# Fitting a nanobody to a bacterial OGFr-domain protein

A site that mixes aromatic rings, charged side chains and exposed backbone poses a chemical problem: a binder must cover the greasy parts without stranding polar groups away from water. Here that site lies on the loops and helices of an opioid growth factor receptor (OGFr) conserved domain-containing protein from Pasteurellaceae, and the binder is a 121-residue nanobody. All structures and binding outcomes here are computed, not measured.

Target sequence: MAHPIIEFYLEQRKTPEGFDLNDLLNLPSAIIGDGYFYIPWLFPVDTLSKWNKKLPHFTAEELDFFKNNAEIQIKFLLAVEKILFYFGIYLKDNTWIVKDDIQSRPYWLRNIGHESKKISRIIRSLHYCGQPELAKNLQQLAIKLGEEKGIIQENTLEIWANLLND

Starting nanobody: QVQLVESGGGMVQPGGSLRLSCAASGFTSSDGSESWVRRAPGKGPEWVSYINHDGSTIDYADSVKGRFTISRDNAKNTLYLQMNSLKPEDTALYYCAREGYESELYFYLIWGQGTQVTVSS

The predicted pose of the binder on its target:
């Protein structure tokens, strides 16, 4: 399959900047928290970006390949787990959970900052890329925590509630 | 149209200093995060330094801590890297990068063309 993201996940190419998959999975925590450059390579979605026109969407055939390739799916889930771990979210028995110290950890449960957009991206990417139950579970967790803590903006909660609509 | 242009590279002897600049054009605000990344001959990219959108978080690779200083002048829309006590292993093409969000699901990442730093006797 010739799509750049498929080739990247199969470790057949690097990003234009020279990063391979292993490089992105081992980024320093400060870069994971504040940086964005790894997001389009790790977490494909089905909508266009004004800035990243060099990463086309999957065709129907490419998406089907991504969803059904075992090597890709293992690496995709590892990437999701790696990034979510930084945000205090980890996978247990096919369910996303948080530790008791979620409020003292990564900044995505905040009224300010941009980290909540990474959660939005990951939820949509899981849904798009063949992991709909994990996407729904993460969506439900994010909404519950955002509402329970009362610190996530109403428009963000609304966006999260609609991320799984096709 | 958004562009990043690095300057200030050159040849310097070990122990010398250089100041790299990264001028941004086409942006109307300074809300993005910025980095310096270098690529030594025959090696992959290495993250050198990072500064977040309001300057509250600054970080450095261990190999440059205490020698390099990142700073930003938001009025000039310019990023700097002050490099002191330069070593031959600092020889590389140095890129600046700027990143931030475009919308809820999207973000931007822009790289400059790079400026060459060569440290040799």
């Amino acid at each position: 399959m010739a799509h750049p993201i498929i080739e990247f996940y199969l470790e057949q190419r690097k990003t234009p900047e020279g990063f391979d998959l292993n490089d992105l999975l081992n980024l320093p925590s400060a870069i994971i928290g504040d940086g964005y450059f790894y997001i389009p390579w790790l977490f494909p979605v089905d909508t266009l970006s004004k800035w990243n026109k060099k990463l086309p969407h999957f065709t129907a055939e490419e998406l089907d390949f991504f969803k059904n390739n075992a090597e890709i799916q293992i690496k995709f889930l590892l990437a999701v787990e790696k990034i979510l771990f930084y945000f205090g979210i980890y996978l247990k028995d096919n369910t996303w959970i948080v530790k008791d110290d979620i409020q003292s950890r990564p900044y995505w449960l905040r009224n300010i900052g941009h980290e909540s957009k990474k959660i939005s991206r990951i939820i949509r990417s899981l849904h798009y890329c063949g992991q709909p139950e994990l996407a729904k579970n993460l969506q439900q967790l994010a909404i519950k925590l955002g509402e329970e803590k009362g610190i996530i903006q109403e428009n963000t909660l609304e966006i999260w509630a609609n991320l799984l609509n096709d | 149209q958004v562009q990043l242009v690095e300057s200030g590279g050159g040849m310097v002897q070990p122990g010398g200093s250089l100041r790299l600049s990264c001028a941004a054009s086409g942006f109307t605000s300074s809300d993005g995060s910025e980095s310096w990344v270098r690529r030594a001959p025959g090696k992959g990219p290495e993250w050198v330094s990072y500064i977040n959108h309001d300057g509250s978080t600054i970080d450095y690779a261990d190999s440059v801590k205490g020698r390099f200083t990142i700073s930003r002048d938001n009025a000039k829309n310019t990023l700097y890297l002050q490099m002191n006590s330069l070593k031959p292993e600092d020889t590389a093409l140095y890129y600046c990068a700027r990143e931030g969000y475009e919308s809820e699901l999207y973000f931007y990442l822009i790289w400059g063309q790079g400026t060459q730093v060569t440290v040799s006797s």

Numbering runs sequentially along each chain rather than following an antibody scheme. The nanobody's CDR3 loop makes most of the starting contacts, supported by CDR2 and the framework. Each mutant is built on, and compared with, the best design so far, called the baseline.

## 1. L109→Y

In CDR3, L109 rests against the target's F37. With L109→Y, predicted affinity increases, and this mutant becomes the baseline. Tyrosine keeps that contact and hydrogen-bonds to target E17 and W41, so its longer reach and hydroxyl probably suit this partly polar patch.

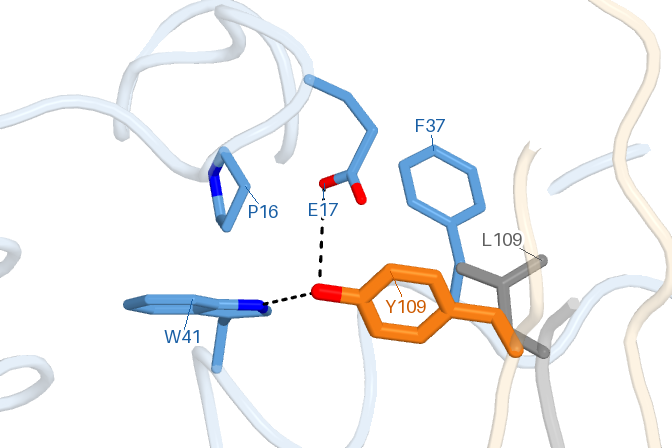
L109→Y beside target E17, F37 and W41, with the old side chain gray, the new one orange and target residues blue. In every panel, a dashed line is a polar contact in that particular model; the text follows the consensus of the predictions, so the two can differ.

## 2. Y101→T

Y101, also in CDR3, lies against target H114 and K117. Replacing it with threonine reduces predicted engagement. No reliable pose emerges, but a short, branched side chain may be unable to cover what the ring does.

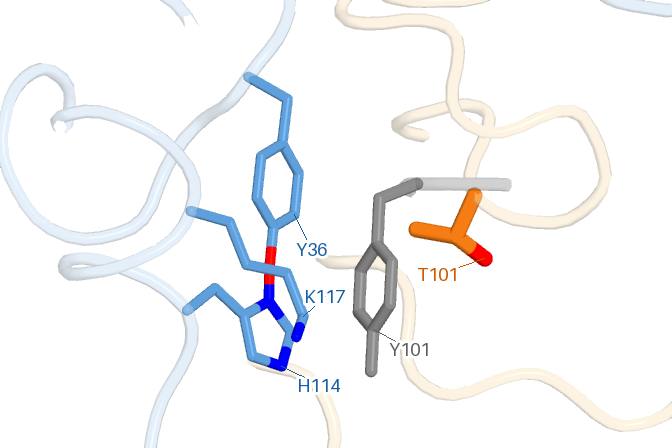
Y101→T laid onto the earlier design's pose, near target Y36, H114 and K117.

## 3. E102→Y and F107→D

In CDR3, E102 hydrogen-bonds to target S49 and the K50 backbone, while F107 nestles among target Y36, I39, K117, K118 and R121. For this mutant, modelled association is strongly disfavored. Its placement is uncertain. Burying aspartate's charge in place of a ring could be costly, though either replacement may be responsible.

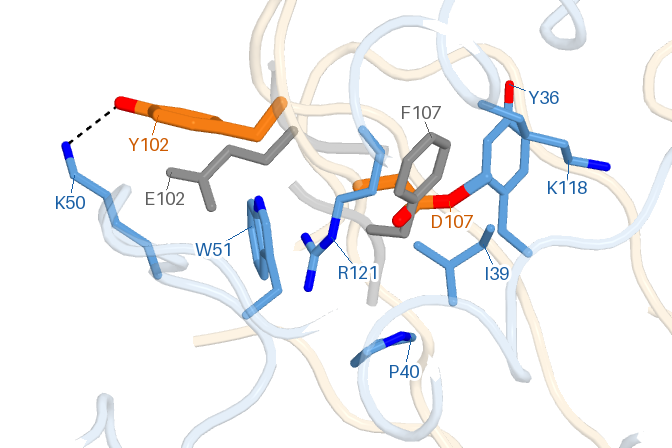
E102→Y and F107→D with target Y36, I39, K50 and W51.

## 4. L105→W and F107→W

CDR3's L105 touches target S120, R124 and L163, while F107 covers the target patch around Y36 and I39. The double tryptophan mutant's predicted affinity decreases. There is no dependable pose to inspect, but two bulky indoles may crowd the interface.

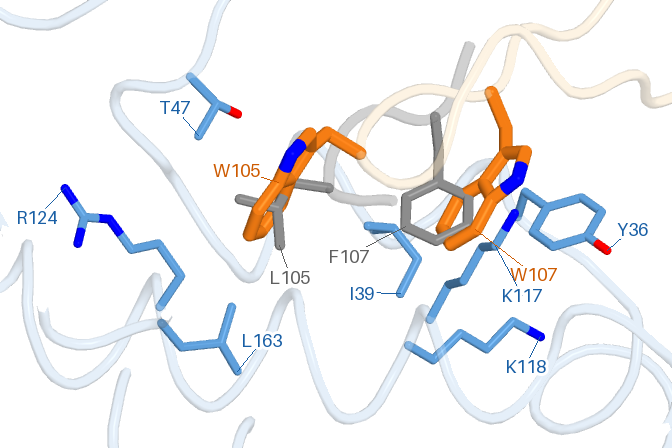
L105→W and F107→W with target Y36, I39, R124 and L163.

## 5. Y101→F

This replacement removes the hydroxyl from the ring touching target H114 and K117. Computed engagement is comparable to the baseline, which keeps Y101. Phenylalanine preserves both contacts, and binder Y106 picks up target N52. Taken with the threonine result, this suggests that the ring matters more than the hydroxyl.

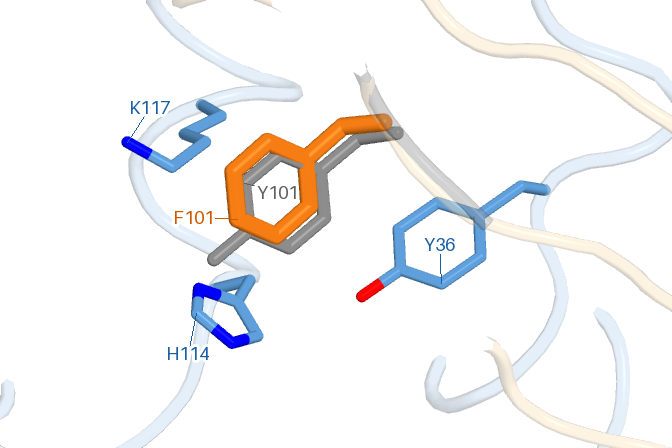
Y101→F beside target Y36, H114 and K117.

## 6. G100→M

G100 in CDR3 only grazes target Y36. For the binder carrying methionine, predicted association is disfavored. No trustworthy pose explains why; the loop may need glycine's small size or backbone freedom.

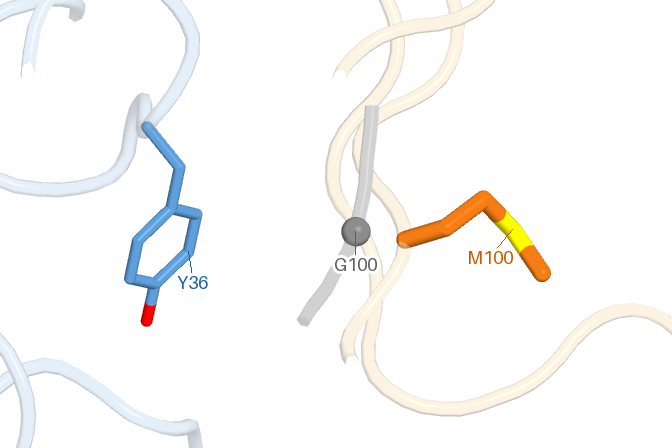
G100→M next to target Y36.

## 7. S33→F and F107→Y

S33 in CDR1 scarcely reaches target D34 and Y36, while F107 sits against the target patch that includes K117 and K118. The mutant's predicted affinity increases, and both replacements enter the baseline.

F33 now covers target I31, D34 and G35, and Y107 hydrogen-bonds to the target backbone at K117 and K118. Binder Y50 loses target D34, and binder P45 loses target G18. Either the new packing or the new hydrogen bonds could explain the gain.

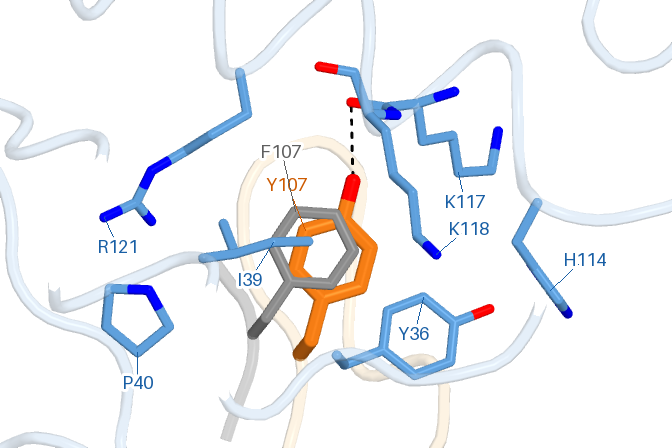
F107→Y among target Y36, I39, K117 and K118.

## 8. E102→Y and Y108→M

Both CDR3 residues touch target W51, and E102 also hydrogen-bonds to target S49. Together, the replacements reduce modelled engagement. Y102 still meets W51 but lacks the hydrogen bond, M108 finds no lasting partner, and binder V2 leaves W51. A looser grip on this target loop is a plausible cause.

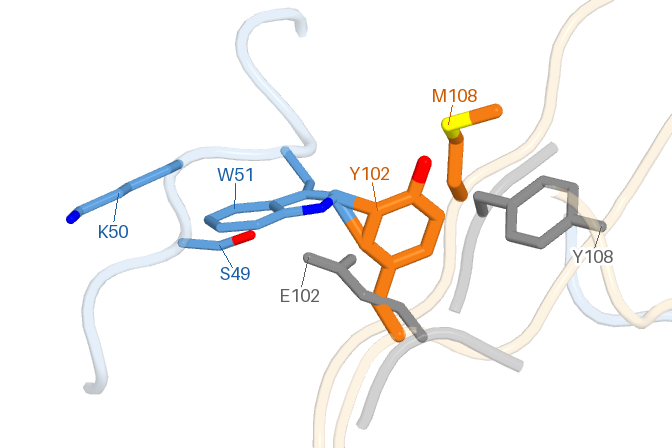
E102→Y and Y108→M beside target S49, K50 and W51.

## 9. Y107→F

This reversal removes the hydroxyl bonded to the target backbone at K117 and K118. Predicted association is favored over the baseline, so F107 is carried forward.

The ring keeps the same packing partners, and binder Y106 gains a hydrogen bond to the target's L48 backbone. Perhaps the hydroxyl's bonds do not repay the cost of taking it out of water. The new baseline differs from mutant 1 only by S33→F, which isolates that replacement as beneficial.

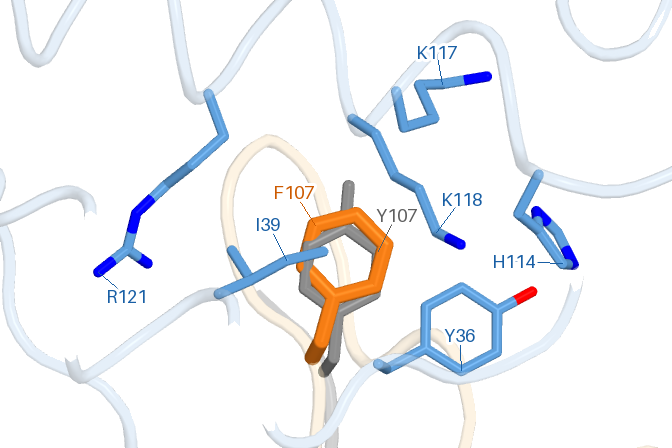
Y107→F among target Y36, I39, K117 and K118.

## 10. E102→Y and L105→N

E102 hydrogen-bonds to target S49 and the K50 backbone, while L105 lies along target S120, R121 and R124. Predicted affinity decreases sharply. The mutant cannot be placed with confidence, so lost hydrogen bonding and packing are only possible explanations. Every mutant containing E102→Y has fared worse, but none tests it alone.

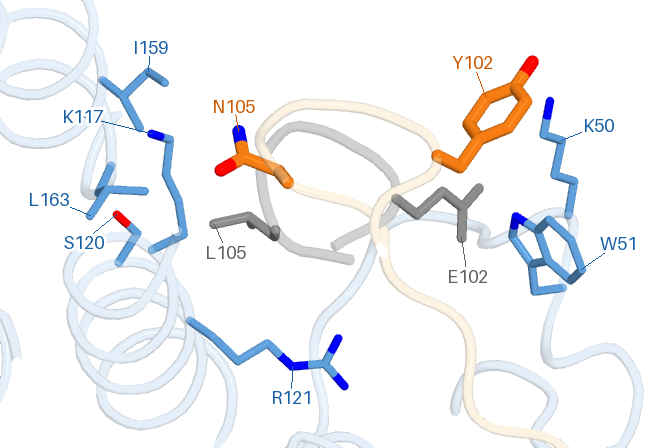
E102→Y and L105→N laid onto the earlier design's pose, near target K50, W51, S120 and R121.

## 11. F107→L and Y109→I

F107 contacts target Y36, I39, K117 and K118; Y109 meets target E17 and F37 and hydrogen-bonds to W41. Exchanging both rings for aliphatic side chains greatly reduces computed engagement. L107 retains only I39, and I109 only F37. The lost coverage seems to outweigh a salt bridge gained between binder E104 and target K117.

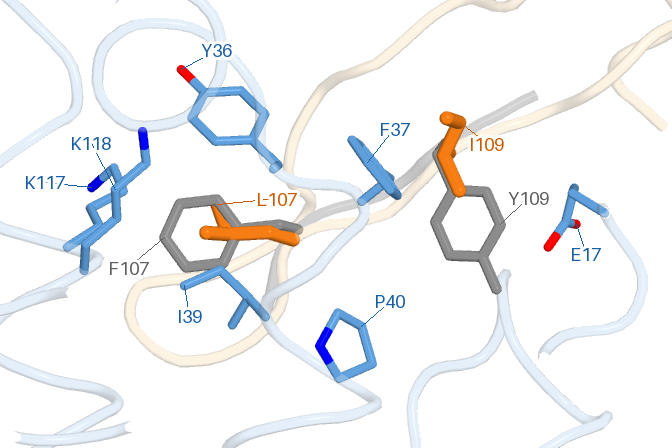
F107→L and Y109→I with target E17, Y36, F37 and I39.

## 12. Y108→E

Y108 leans on target W51. For the binder carrying glutamate, modelled association is disfavored. E108 still touches W51, and binder E102 gains a hydrogen bond to that residue's backbone, so the contacts do not explain the decline. A carboxylate may simply be a poorer neighbor for an indole.

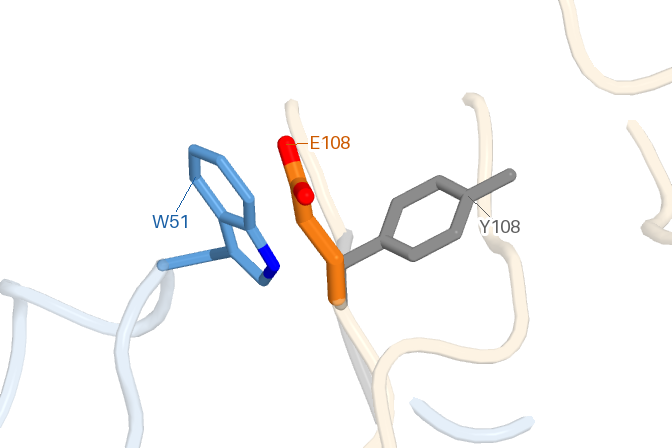
Y108→E beside target W51.

## 13. L105→Q and Y109→L

L105 rests on target S120, R121 and R124, while Y109 engages target E17, F37 and W41. The mutant's predicted affinity increases, and it becomes the baseline.

The pose shifts. Q105 has no stable target contact, and L109 gives up the W41 hydrogen bond while packing against E17, F19 and F37. Binder W47 gains target P28 and binder Y50 regains D34, although binder R39, Y101 and E102 lose contacts. Since tyrosine outperformed leucine in mutant 1, the gain may come from reseating the whole binder rather than from leucine itself.

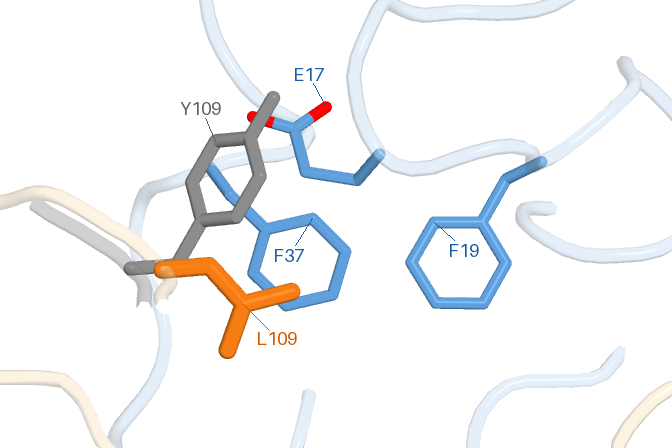
Y109→L near target E17, F19 and F37, with the old binder laid onto the new pose.

## 14. Y106→E

In the shifted pose, CDR3's Y106 touches target W51 and H114. Glutamate here reduces predicted engagement. It trades those contacts for a salt bridge with target K54, which apparently cannot make up for the aromatic packing.

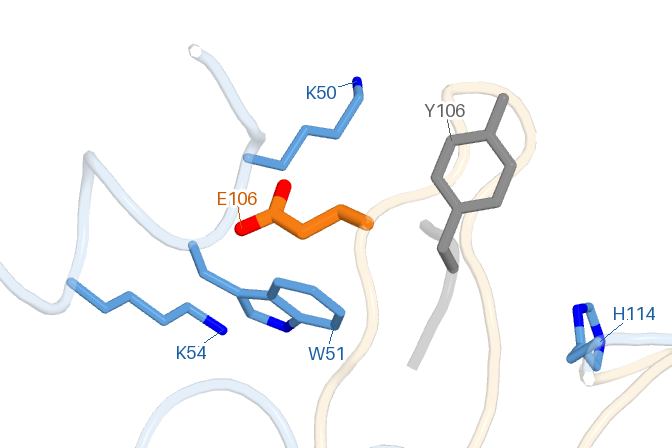
Y106→E with target W51, K54 and H114.

## 15. F33→L

F33 spans target I31, D34 and G35. With leucine in its place, computed association is disfavored. L33 keeps I31 and G35 but misses D34, suggesting that a broad, flat ring covers this stretch better.

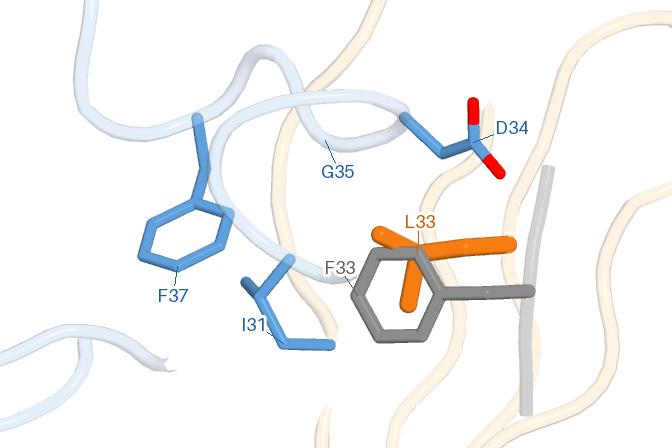
F33→L beside target I31, D34 and G35.

## 16. Y106→F

This replacement strips the hydroxyl from the ring against target W51 and H114. Predicted affinity is roughly maintained, and the baseline keeps Y106. Phenylalanine settles on target Y36 instead, so one aromatic contact may substitute for another.

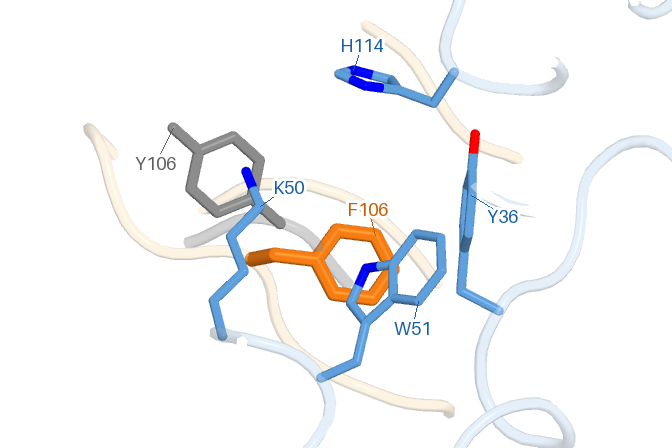
Y106→F with target Y36, W51 and H114.

## What this target wants from a binder

The best design is mutant 13, which differs from the start only by S33→F and L105→Q. It is predicted to bind far better than the starting nanobody, with moderate confidence in its modelled interface.

Final nanobody: QVQLVESGGGMVQPGGSLRLSCAASGFTSSDGFESWVRRAPGKGPEWVSYINHDGSTIDYADSVKGRFTISRDNAKNTLYLQMNSLKPEDTALYYCAREGYESEQYFYLIWGQGTQVTVSS

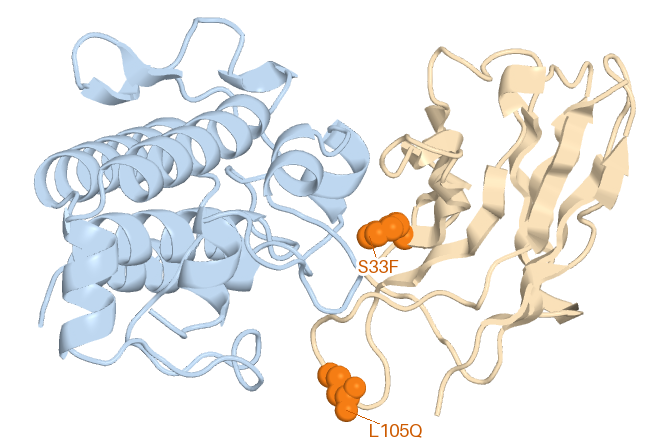
The final complex, with the target pale blue, the binder pale orange and the S33→F and L105→Q side chains as orange spheres.

The predictions favor broad hydrophobic coverage of target F19, I31 and F37, supplied by binder F33 and L109 with framework P45, W47 and W111. Hydrogen bonds complete the fit: binder Y50 and D31 reach target D34 and H114, respectively, while binder R39 and E99 hold the target backbone.

Aromatic rings are preferred at binder positions 33, 101 and 106, with the hydroxyl dispensable at the last two. Position 109 depends on context: tyrosine is favored in the starting design, and leucine when paired with Q105 in the shifted pose. Phenylalanine fares best at 107, although it was tested only before the shift and is not among the final contacts.

The predictions argue against enlarging binder G100 to methionine, placing tryptophans at both 105 and 107, or exchanging interface rings for smaller or acidic side chains. They also suggest, less directly, keeping binder E102. A new hydrogen bond or salt bridge is not in itself a sign of better predicted binding at this site.